# Editing a minibinder against a Clostridium acetyltransferase

The target surface covered by this binder spans a helix bearing charged and aromatic side chains, several neighboring strands, and the loops around them. It belongs to the 30S ribosomal protein S5 alanine N-acetyltransferase from Clostridium, and the sequence shown may be one domain of that protein.

Target: MKSTYETERLVLTILDENDSDKVVDYVVRNREFFSQVEPQREDEFYTVDFQTEELRGDFKYIQDRIFLRLWVFNKGNYDKIVGKVTVYNIVPYAFLSCHIGYKSDKDVASKGIMTESVKAGIKIMFEGYGMHRIEAYALPNNKASIRVLEKLGFIYEGMANKFLEVNGKWEDHLHYALINE

Starting binder: MEITIAEIIERLSGMPEDIRSLELMPVLFKVSNRHPDGIVPYEDYEKIFRQSYASALEILQEVNVSGR

Computed backbone of the complex, before any changes:
Amino acid sequence: MKSTYETERLVLTILDENDSDKVVDYVVRNREFFSQVEPQREDEFYTVDFQTEELRGDFKYIQDRIFLRLWVFNKGNYDKIVGKVTVYNIVPYAFLSCHIGYKSDKDVASKGIMTESVKAGIKIMFEGYGMHRIEAYALPNNKASIRVLEKLGFIYEGMANKFLEVNGKWEDHLHYALINE
Amino acid sequence: MEITIAEIIERLSGMPEDIRSLELMPVLFKVSNRHPDGIVPYEDYEKIFRQSYASALEILQEVNVSGR
Repeated sequence: MKSTYETERLVLTILDENDSDKVVDYVVRNREFFSQVEPQREDEFYTVDFQTEELRGDFKYIQDRIFLRLWVFNKGNYDKIVGKVTVYNIVPYAFLSCHIGYKSDKDVASKGIMTESVKAGIKIMFEGYGMHRIEAYALPNNKASIRVLEKLGFIYEGMANKFLEVNGKWEDHLHYALINE
Repeated sequence: MEITIAEIIERLSGMPEDIRSLELMPVLFKVSNRHPDGIVPYEDYEKIFRQSYASALEILQEVNVSGR
């Protein structure tokens, strides 16, 4: 499996347990920003030990081809994570389907970084993994995420009513899909 | 109070398929590594489950906080 992929401006790469300091920098630097729209994480989340264990688990699942997580960097700056693209629920054979999620960084002011990142993820899954279908969910009020999906040609397929419990409330999610021609 | 890995698998196997792929494997990875005898203090299981569930929520909700 190839570990690093390049786009026009970005490098997307698999990280392992030796890269936990980069992930800690990312989550610590964005702690206040993410907490405005996500449930708070406990202090342990922001430690090297915690992120080391997370990266070990990720690496195993990536090797098993049931999961892929690509950490995003600007070309020429491999110390500062500016986003991540996660592919999960990879189902082979008659389905050839997966789900994609993505997250950016508070300091990424340039337009199109997440669109460029997700586009690379789509290419990897269609061309490298042979996927037929990529699915994504978005909260109805997450206009930024919805816009990324729309720019990349994802088609709205319906509402997943009360799909997931968030902070004690079952939230509807919009369901999108992209088909590999 | 303690819980076995078998009991953890049983509890997590009832979750929806999409959540299961994001939750069951990370929880099992951590509890197996931390408790190789398969006997897990319930507080440890609950903490690991909560942390893994928060990560699953992040992925499934996909909060893109940087504009366009």

The 68-residue binder meets this surface mainly through its second and third helices. All structures and outcomes here are computed, with each model judged at its interface, and none is measured. Each candidate is made from the best design so far, called the reference, and compared with it. Edits always belong to the binder, and target residues are marked as such.

## 1. What does Gln61 to Arg do?

Predicted affinity is about the same, so the starting design remains the reference. In helix 3, Gln61 rests against target Val166. The longer Arg keeps that contact, reaches target Pro39 and Leu164, and hydrogen-bonds to the backbone of target Glu165. Elsewhere, binder Phe29 leaves target Lys60, which may offset the gains.

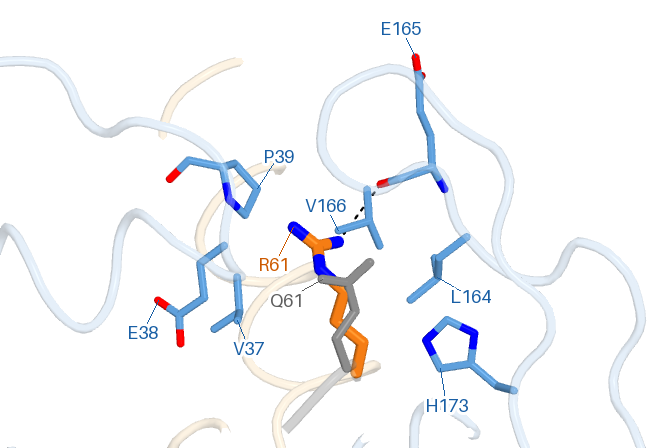
Gln61 to Arg near target Pro39, Leu164, Glu165 and Val166, with the old side chain gray, the new one orange and target residues blue. These views use one predicted model apiece and draw its polar contacts as dashes; the text counts only contacts that most of the models share.

## 2. How does Arg34 to Asn fare?

This candidate ranks far worse. Arg34, in helix 2, forms a salt bridge with target Glu53, and with Asn the model cannot place the binder reliably. A short, neutral amide probably lacks both the reach and the charge to replace that pairing.

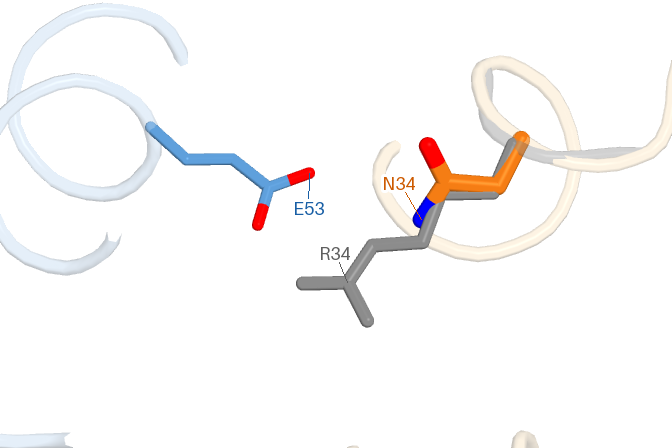
Arg34 to Asn beside target Glu53, with the variant laid onto the earlier design's pose.

## 3. What follows from Tyr53 to Leu?

The binder is much less likely to bind, by the model, and no dependable pose emerges. Its Tyr53, in helix 3, only grazes target Glu165, so the contacts do not explain the drop. The ring might support the binder's own fold.

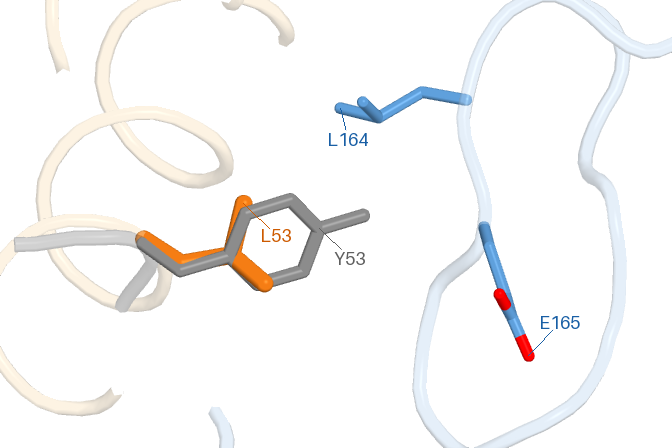
Tyr53 to Leu near target Leu164 and Glu165, overlaid on the earlier design's pose.

## 4. What is the effect of Phe29 to Trp?

The ranking hardly moves, and the reference stays. Phe29, in helix 2, lies across target Arg56, Gly57 and Lys60. Trp covers Glu53, Arg56 and Gly57 on the same target helix, while binder Glu62 loses a hydrogen bond to the backbone of target Tyr102. Glycine leaves a helix surface exposed, which plausibly suits either flat ring.

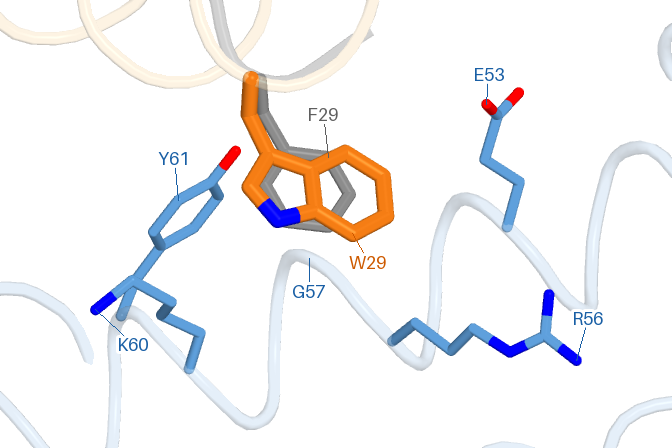
Phe29 to Trp against target Glu53, Arg56, Gly57, Lys60 and Tyr61.

## 5. What about Asp18 to Ala with Arg34 to Val?

Together these edits are predicted to weaken binding, and the pose becomes uncertain. Asp18, in a loop, hydrogen-bonds to target Asn89 and Tyr137, while Arg34 pairs with target Glu53. Neither nonpolar replacement can make such bonds. The Arg34 edit is a suspect after candidate 2, but the effects cannot be separated.

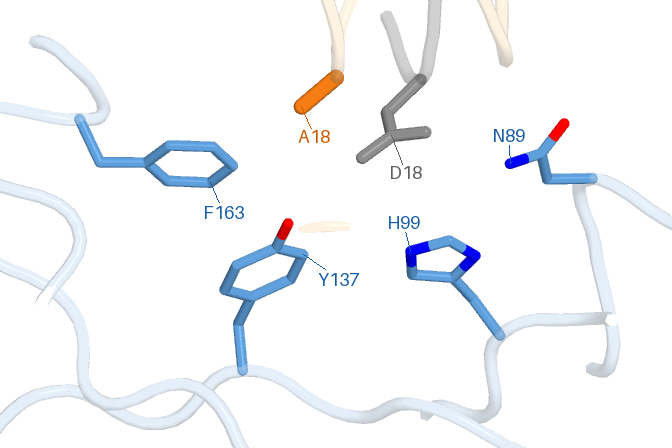
Asp18 to Ala near target Asn89, His99, Tyr137 and Phe163.

## 6. How does the model respond to Glu62 to Lys?

Predicted affinity is lower. Glu62, in helix 3, sits against target Gly101 and Tyr102 and hydrogen-bonds to the latter's backbone, while its own backbone bonds to target Asn142. Lys yields no trustworthy pose. It replaces a hydrogen-bond acceptor with a donor, and its charge may be unwelcome near target Lys103.

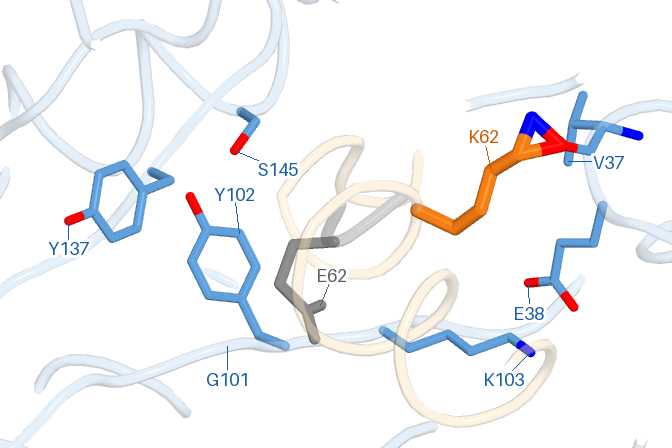
Glu62 to Lys among target residues including Gly101, Tyr102 and Lys103.

## 7. What comes of Leu57 to Gly with Glu58 to Leu?

The pair ranks worse and leaves the binder's placement in doubt. In helix 3, Leu57 touches target Leu164, and Glu58 forms salt bridges with target Arg41, Lys84 and Lys103, despite lying near the like charge of target Glu38. Gly removes a hydrophobic side chain and can loosen a helix, while Leu cannot pair with positive charges. Either edit, or both, could be responsible.

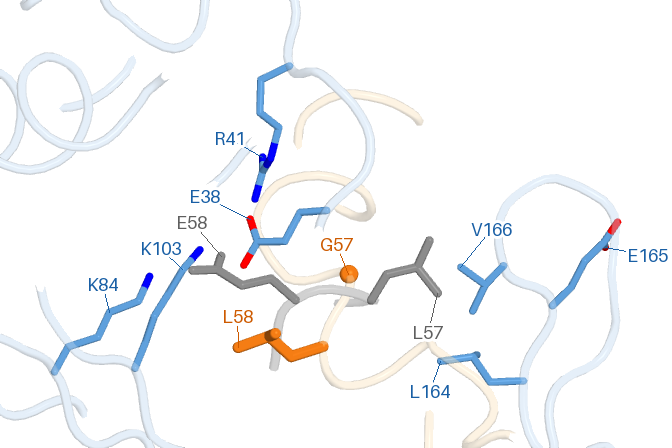
Leu57 to Gly and Glu58 to Leu near target Glu38, Arg41, Lys84, Lys103 and Leu164, laid onto the earlier design's pose.

## 8. What does Val63 to Asn do?

It is predicted to strengthen binding greatly, and this candidate becomes the reference. Near the end of helix 3, Val63 simply leans on target Val37. Asn instead nestles against target Tyr102 and hydrogen-bonds to the backbones of target Tyr102 and Tyr137, while its own backbone bonds to target Asn142 and Ser145.

An amide both donates and accepts hydrogen bonds, so it probably satisfies backbone groups that Val cannot. Other contacts shift too: binder Ser21 gains a bond to target Asn89, and binder Gln61 replaces Leu57 against target Leu164.

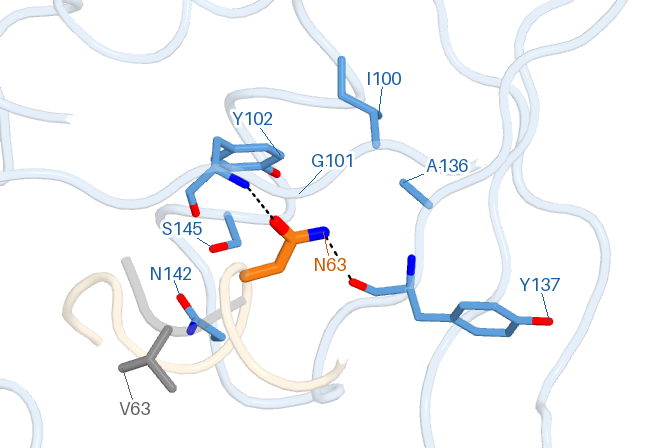
Val63 to Asn among target residues including Tyr102, Tyr137, Asn142 and Ser145.

## 9. How does Asn33 to Tyr fare?

The edit is predicted to destabilize the complex. Asn33, in helix 2, has no persistent partner on the target, whereas Tyr settles against target Arg56. The contacts leave the decline unexplained, but they show that an added contact need not help.

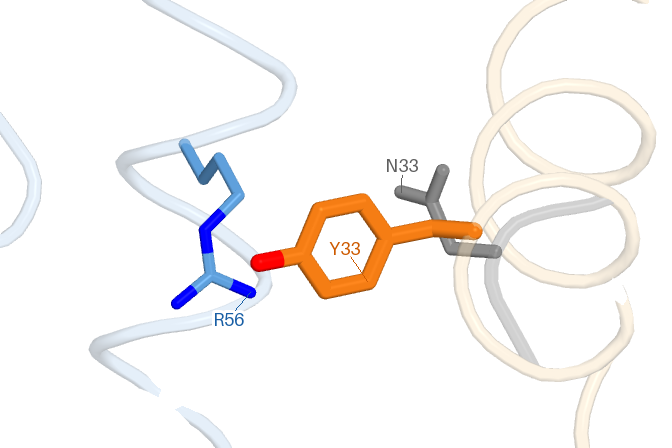
Asn33 to Tyr beside target Arg56.

## 10. What follows from Val65 to Tyr?

Predicted affinity is essentially unchanged, and the edit is not kept. In the loop after helix 3, Val65 already contacts target Phe33, Phe34, Val37, Glu38 and Lys103. Tyr retains these partners and adds a hydrogen bond to target Glu38. The patch seems to accept a larger side chain without rewarding it.

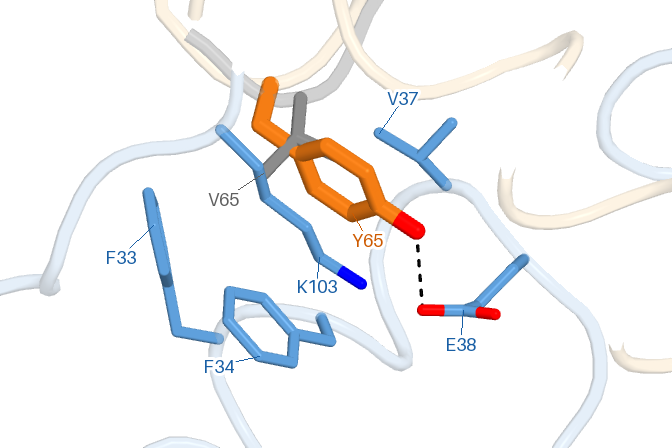
Val65 to Tyr against target Phe33, Phe34, Val37, Glu38 and Lys103.

## 11. What is the effect of Phe29 to Met?

This candidate is less likely to bind, by the model. Phe29 covers target Arg56, Gly57 and Lys60, but Met shifts toward target Lys60 and Tyr61. A flexible chain apparently cannot reproduce the broad contact that Phe or Trp makes over the glycine.

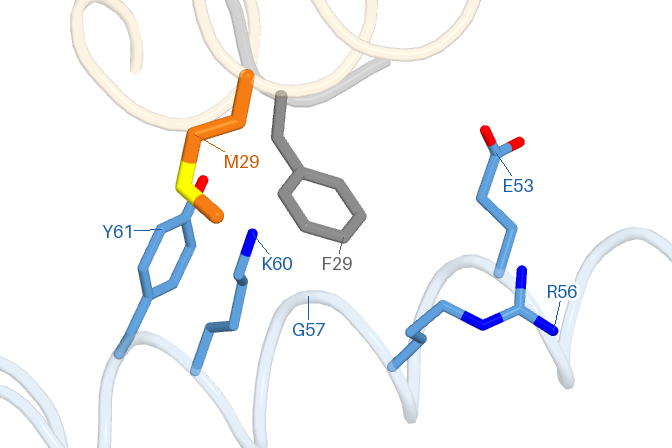
Phe29 to Met beside target Arg56, Gly57, Lys60 and Tyr61.

## 12. What about Phe29 to Leu?

Predicted affinity is much lower. Leu gives up the ring's contacts with target Arg56 and Gly57 and only brushes target Lys60 and Tyr61. Being hydrophobic appears insufficient here, and a short, branched chain may reach the surface even less well than Met.

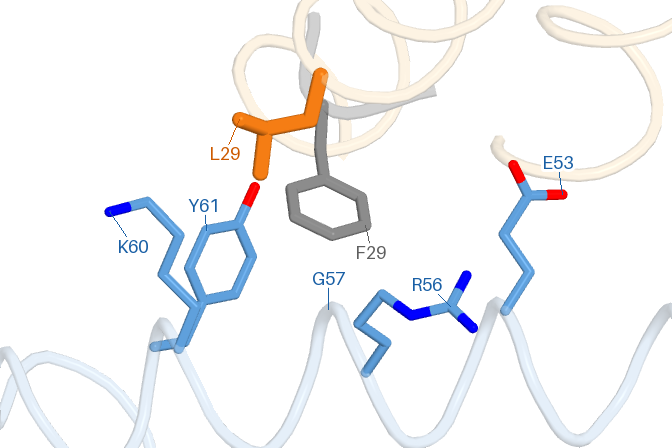
Phe29 to Leu beside target Arg56, Gly57, Lys60 and Tyr61.

## 13. What comes of Asp18 to Gln?

The candidate ranks better and becomes the reference, carrying Gln18 alongside Asn63. In the preceding reference, Asp18 has only glancing contact with target Asn89 and Phe163, and Gln does no more. Binder Leu60 also loses touch with target Leu164. Removing the charge might help, but the contacts offer no explanation.

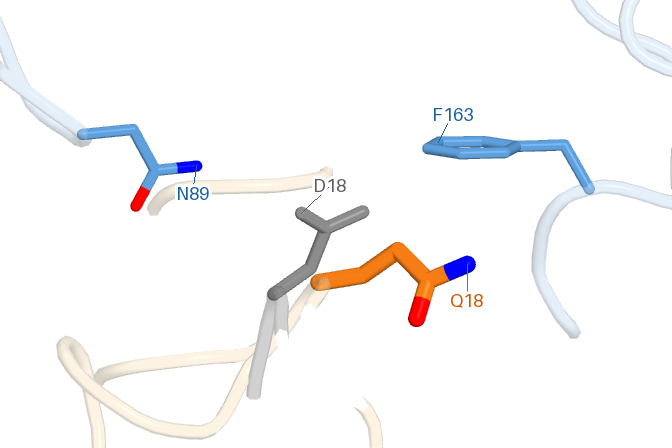
Asp18 to Gln near target Asn89 and Phe163.

## 14. How does the model respond to Ser21 to Pro with Pro26 to His?

The pair is predicted to stabilize the complex, and both edits join the reference. Pro21 gives up the serine's hydrogen bond to target Asn89. Position 26 remains marginal, skimming target Tyr61 as Pro and target Glu54 as His.

Farther along helix 2, binder Phe29 and Asn33 gain contacts with target Glu53, and the packing of binder Lys30 shifts from that residue to target Phe50. Relocating a proline may reseat the helix, though neither edit can be credited alone.

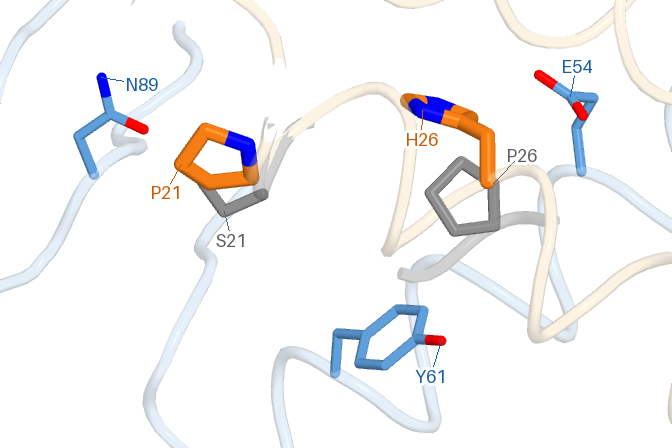
Ser21 to Pro and Pro26 to His near target Glu54, Tyr61 and Asn89.

## 15. What does Ser55 to Gly do?

It is predicted to weaken binding sharply. Ser55, in helix 3, hydrogen-bonds to target Arg41 and Glu54, whereas Gly scarcely meets Arg41. The contacts that helix 2 gained in candidate 14 also disappear. Losing the polar side chain probably matters, and glycine's flexibility may add to the cost.

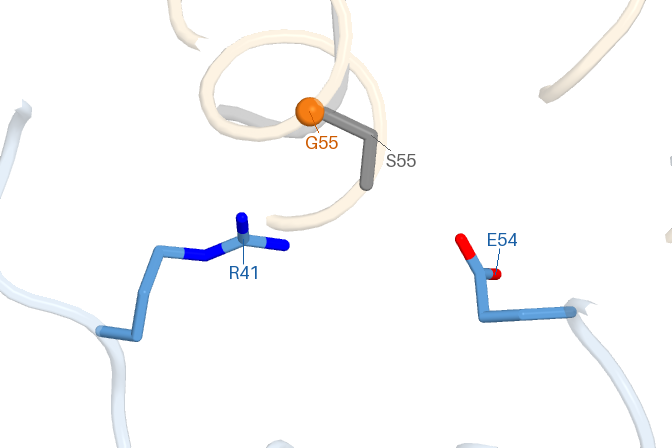
Ser55 to Gly near target Arg41 and Glu54.

## 16. How does Arg34 to Met fare?

It ranks worse. The salt bridge to target Glu53 vanishes, and Met finds no lasting partner. Binder Phe29 and Asn33 also lose contact with that glutamate. Since Met is long but neutral, this result and the Asn variant together suggest that the positive charge matters.

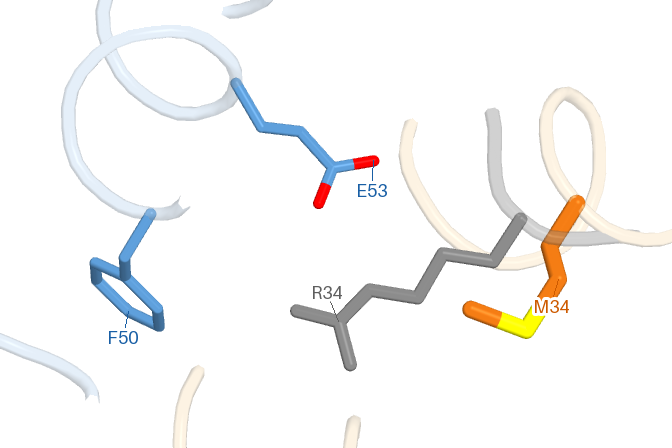
Arg34 to Met near target Phe50 and Glu53.

## 17. What follows from Phe29 to Arg?

The model makes this candidate less likely to bind. Phe29 now spans target Glu53, Arg56, Gly57, Lys60 and Tyr61. Arg keeps target Gly57 and Tyr61 and forms salt bridges with target Glu54 and Asp58, but binder Ser55 loses its bond to target Glu54. The new charge pairs apparently cannot make up for the ring's coverage and the disturbance to helix 3.

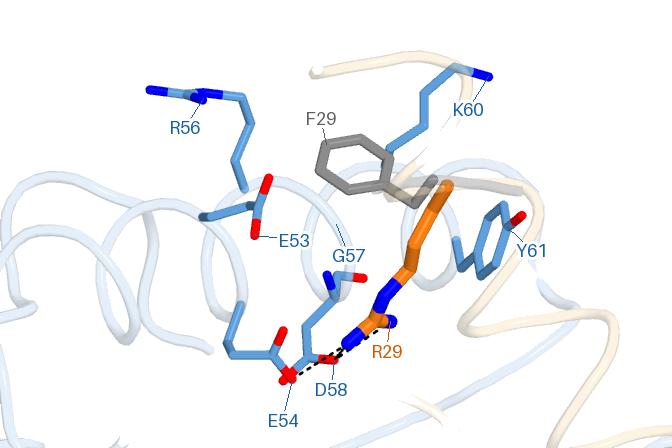
Phe29 to Arg among target residues including Glu54, Gly57, Asp58 and Tyr61.

## 18. What is the effect of Ser55 to Gln?

The candidate ranks about level with the reference, which stays. Gln preserves the serine's hydrogen bonds to target Arg41 and Glu54 and also lies against that glutamate, although binder Gln51 loses its backbone bond to target Arg41. Set beside the Gly result, this suggests that hydrogen bonding matters more here than size.

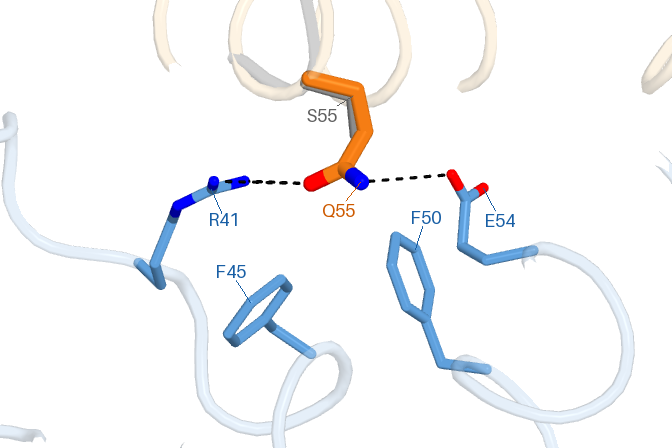
Ser55 to Gln near target Arg41, Phe45, Phe50 and Glu54.

## The resulting design

The best design overall is candidate 14, which carries Asp18 to Gln, Ser21 to Pro, Pro26 to His and Val63 to Asn. It ranks far better than the start, and its interface is predicted with confidence.

Final binder: MEITIAEIIERLSGMPEQIRPLELMHVLFKVSNRHPDGIVPYEDYEKIFRQSYASALEILQENNVSGR

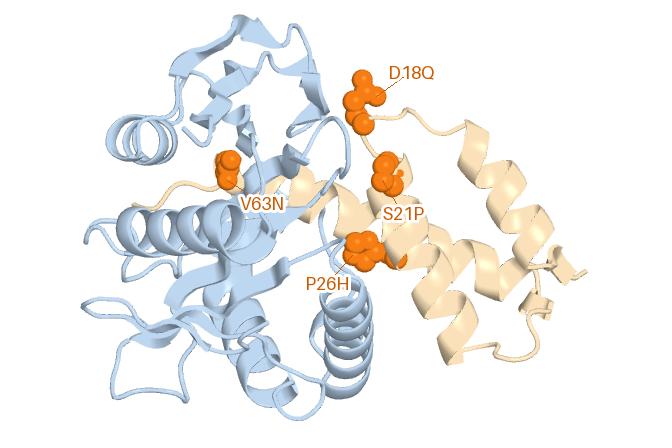
The whole final complex, with the target pale blue, the binder pale orange and side chains that differ from the start as orange spheres.

## What this target wants from a binder

On helix 3, the predictions favor Asn63, whose amide meets the backbone of target Ile100, Tyr102 and Tyr137 in the final model. They also favor a hydrogen-bonding side chain at 55, either Ser or Gln, facing target Arg41 and Glu54. Glu62 is preferred to Lys near target Lys84 and Lys103. Glu58 also pairs with these lysines, though it is never edited alone.

On helix 2, the model prefers an aromatic ring at 29 over target Gly57, and Arg34 opposite target Glu53. Gln18 and the combination of Pro21 and His26 help for less certain reasons.

Binder Leu22, Ile59 and Leu60 supply hydrophobic contact with target Tyr88, while binder Lys30, Lys47 and Arg50 pair with target glutamates; these roles are modelled but untested by edits. Positions 61 and 65 tolerate Arg and Tyr, respectively, without predicted gain.

The predictions argue against Met, Leu or Arg at 29, Tyr at 33, neutral replacements at 34, Leu at 53, Gly at 55 and Lys at 62. Overall, they favor side chains matched to the local shape, charge and exposed backbone over simply adding contacts.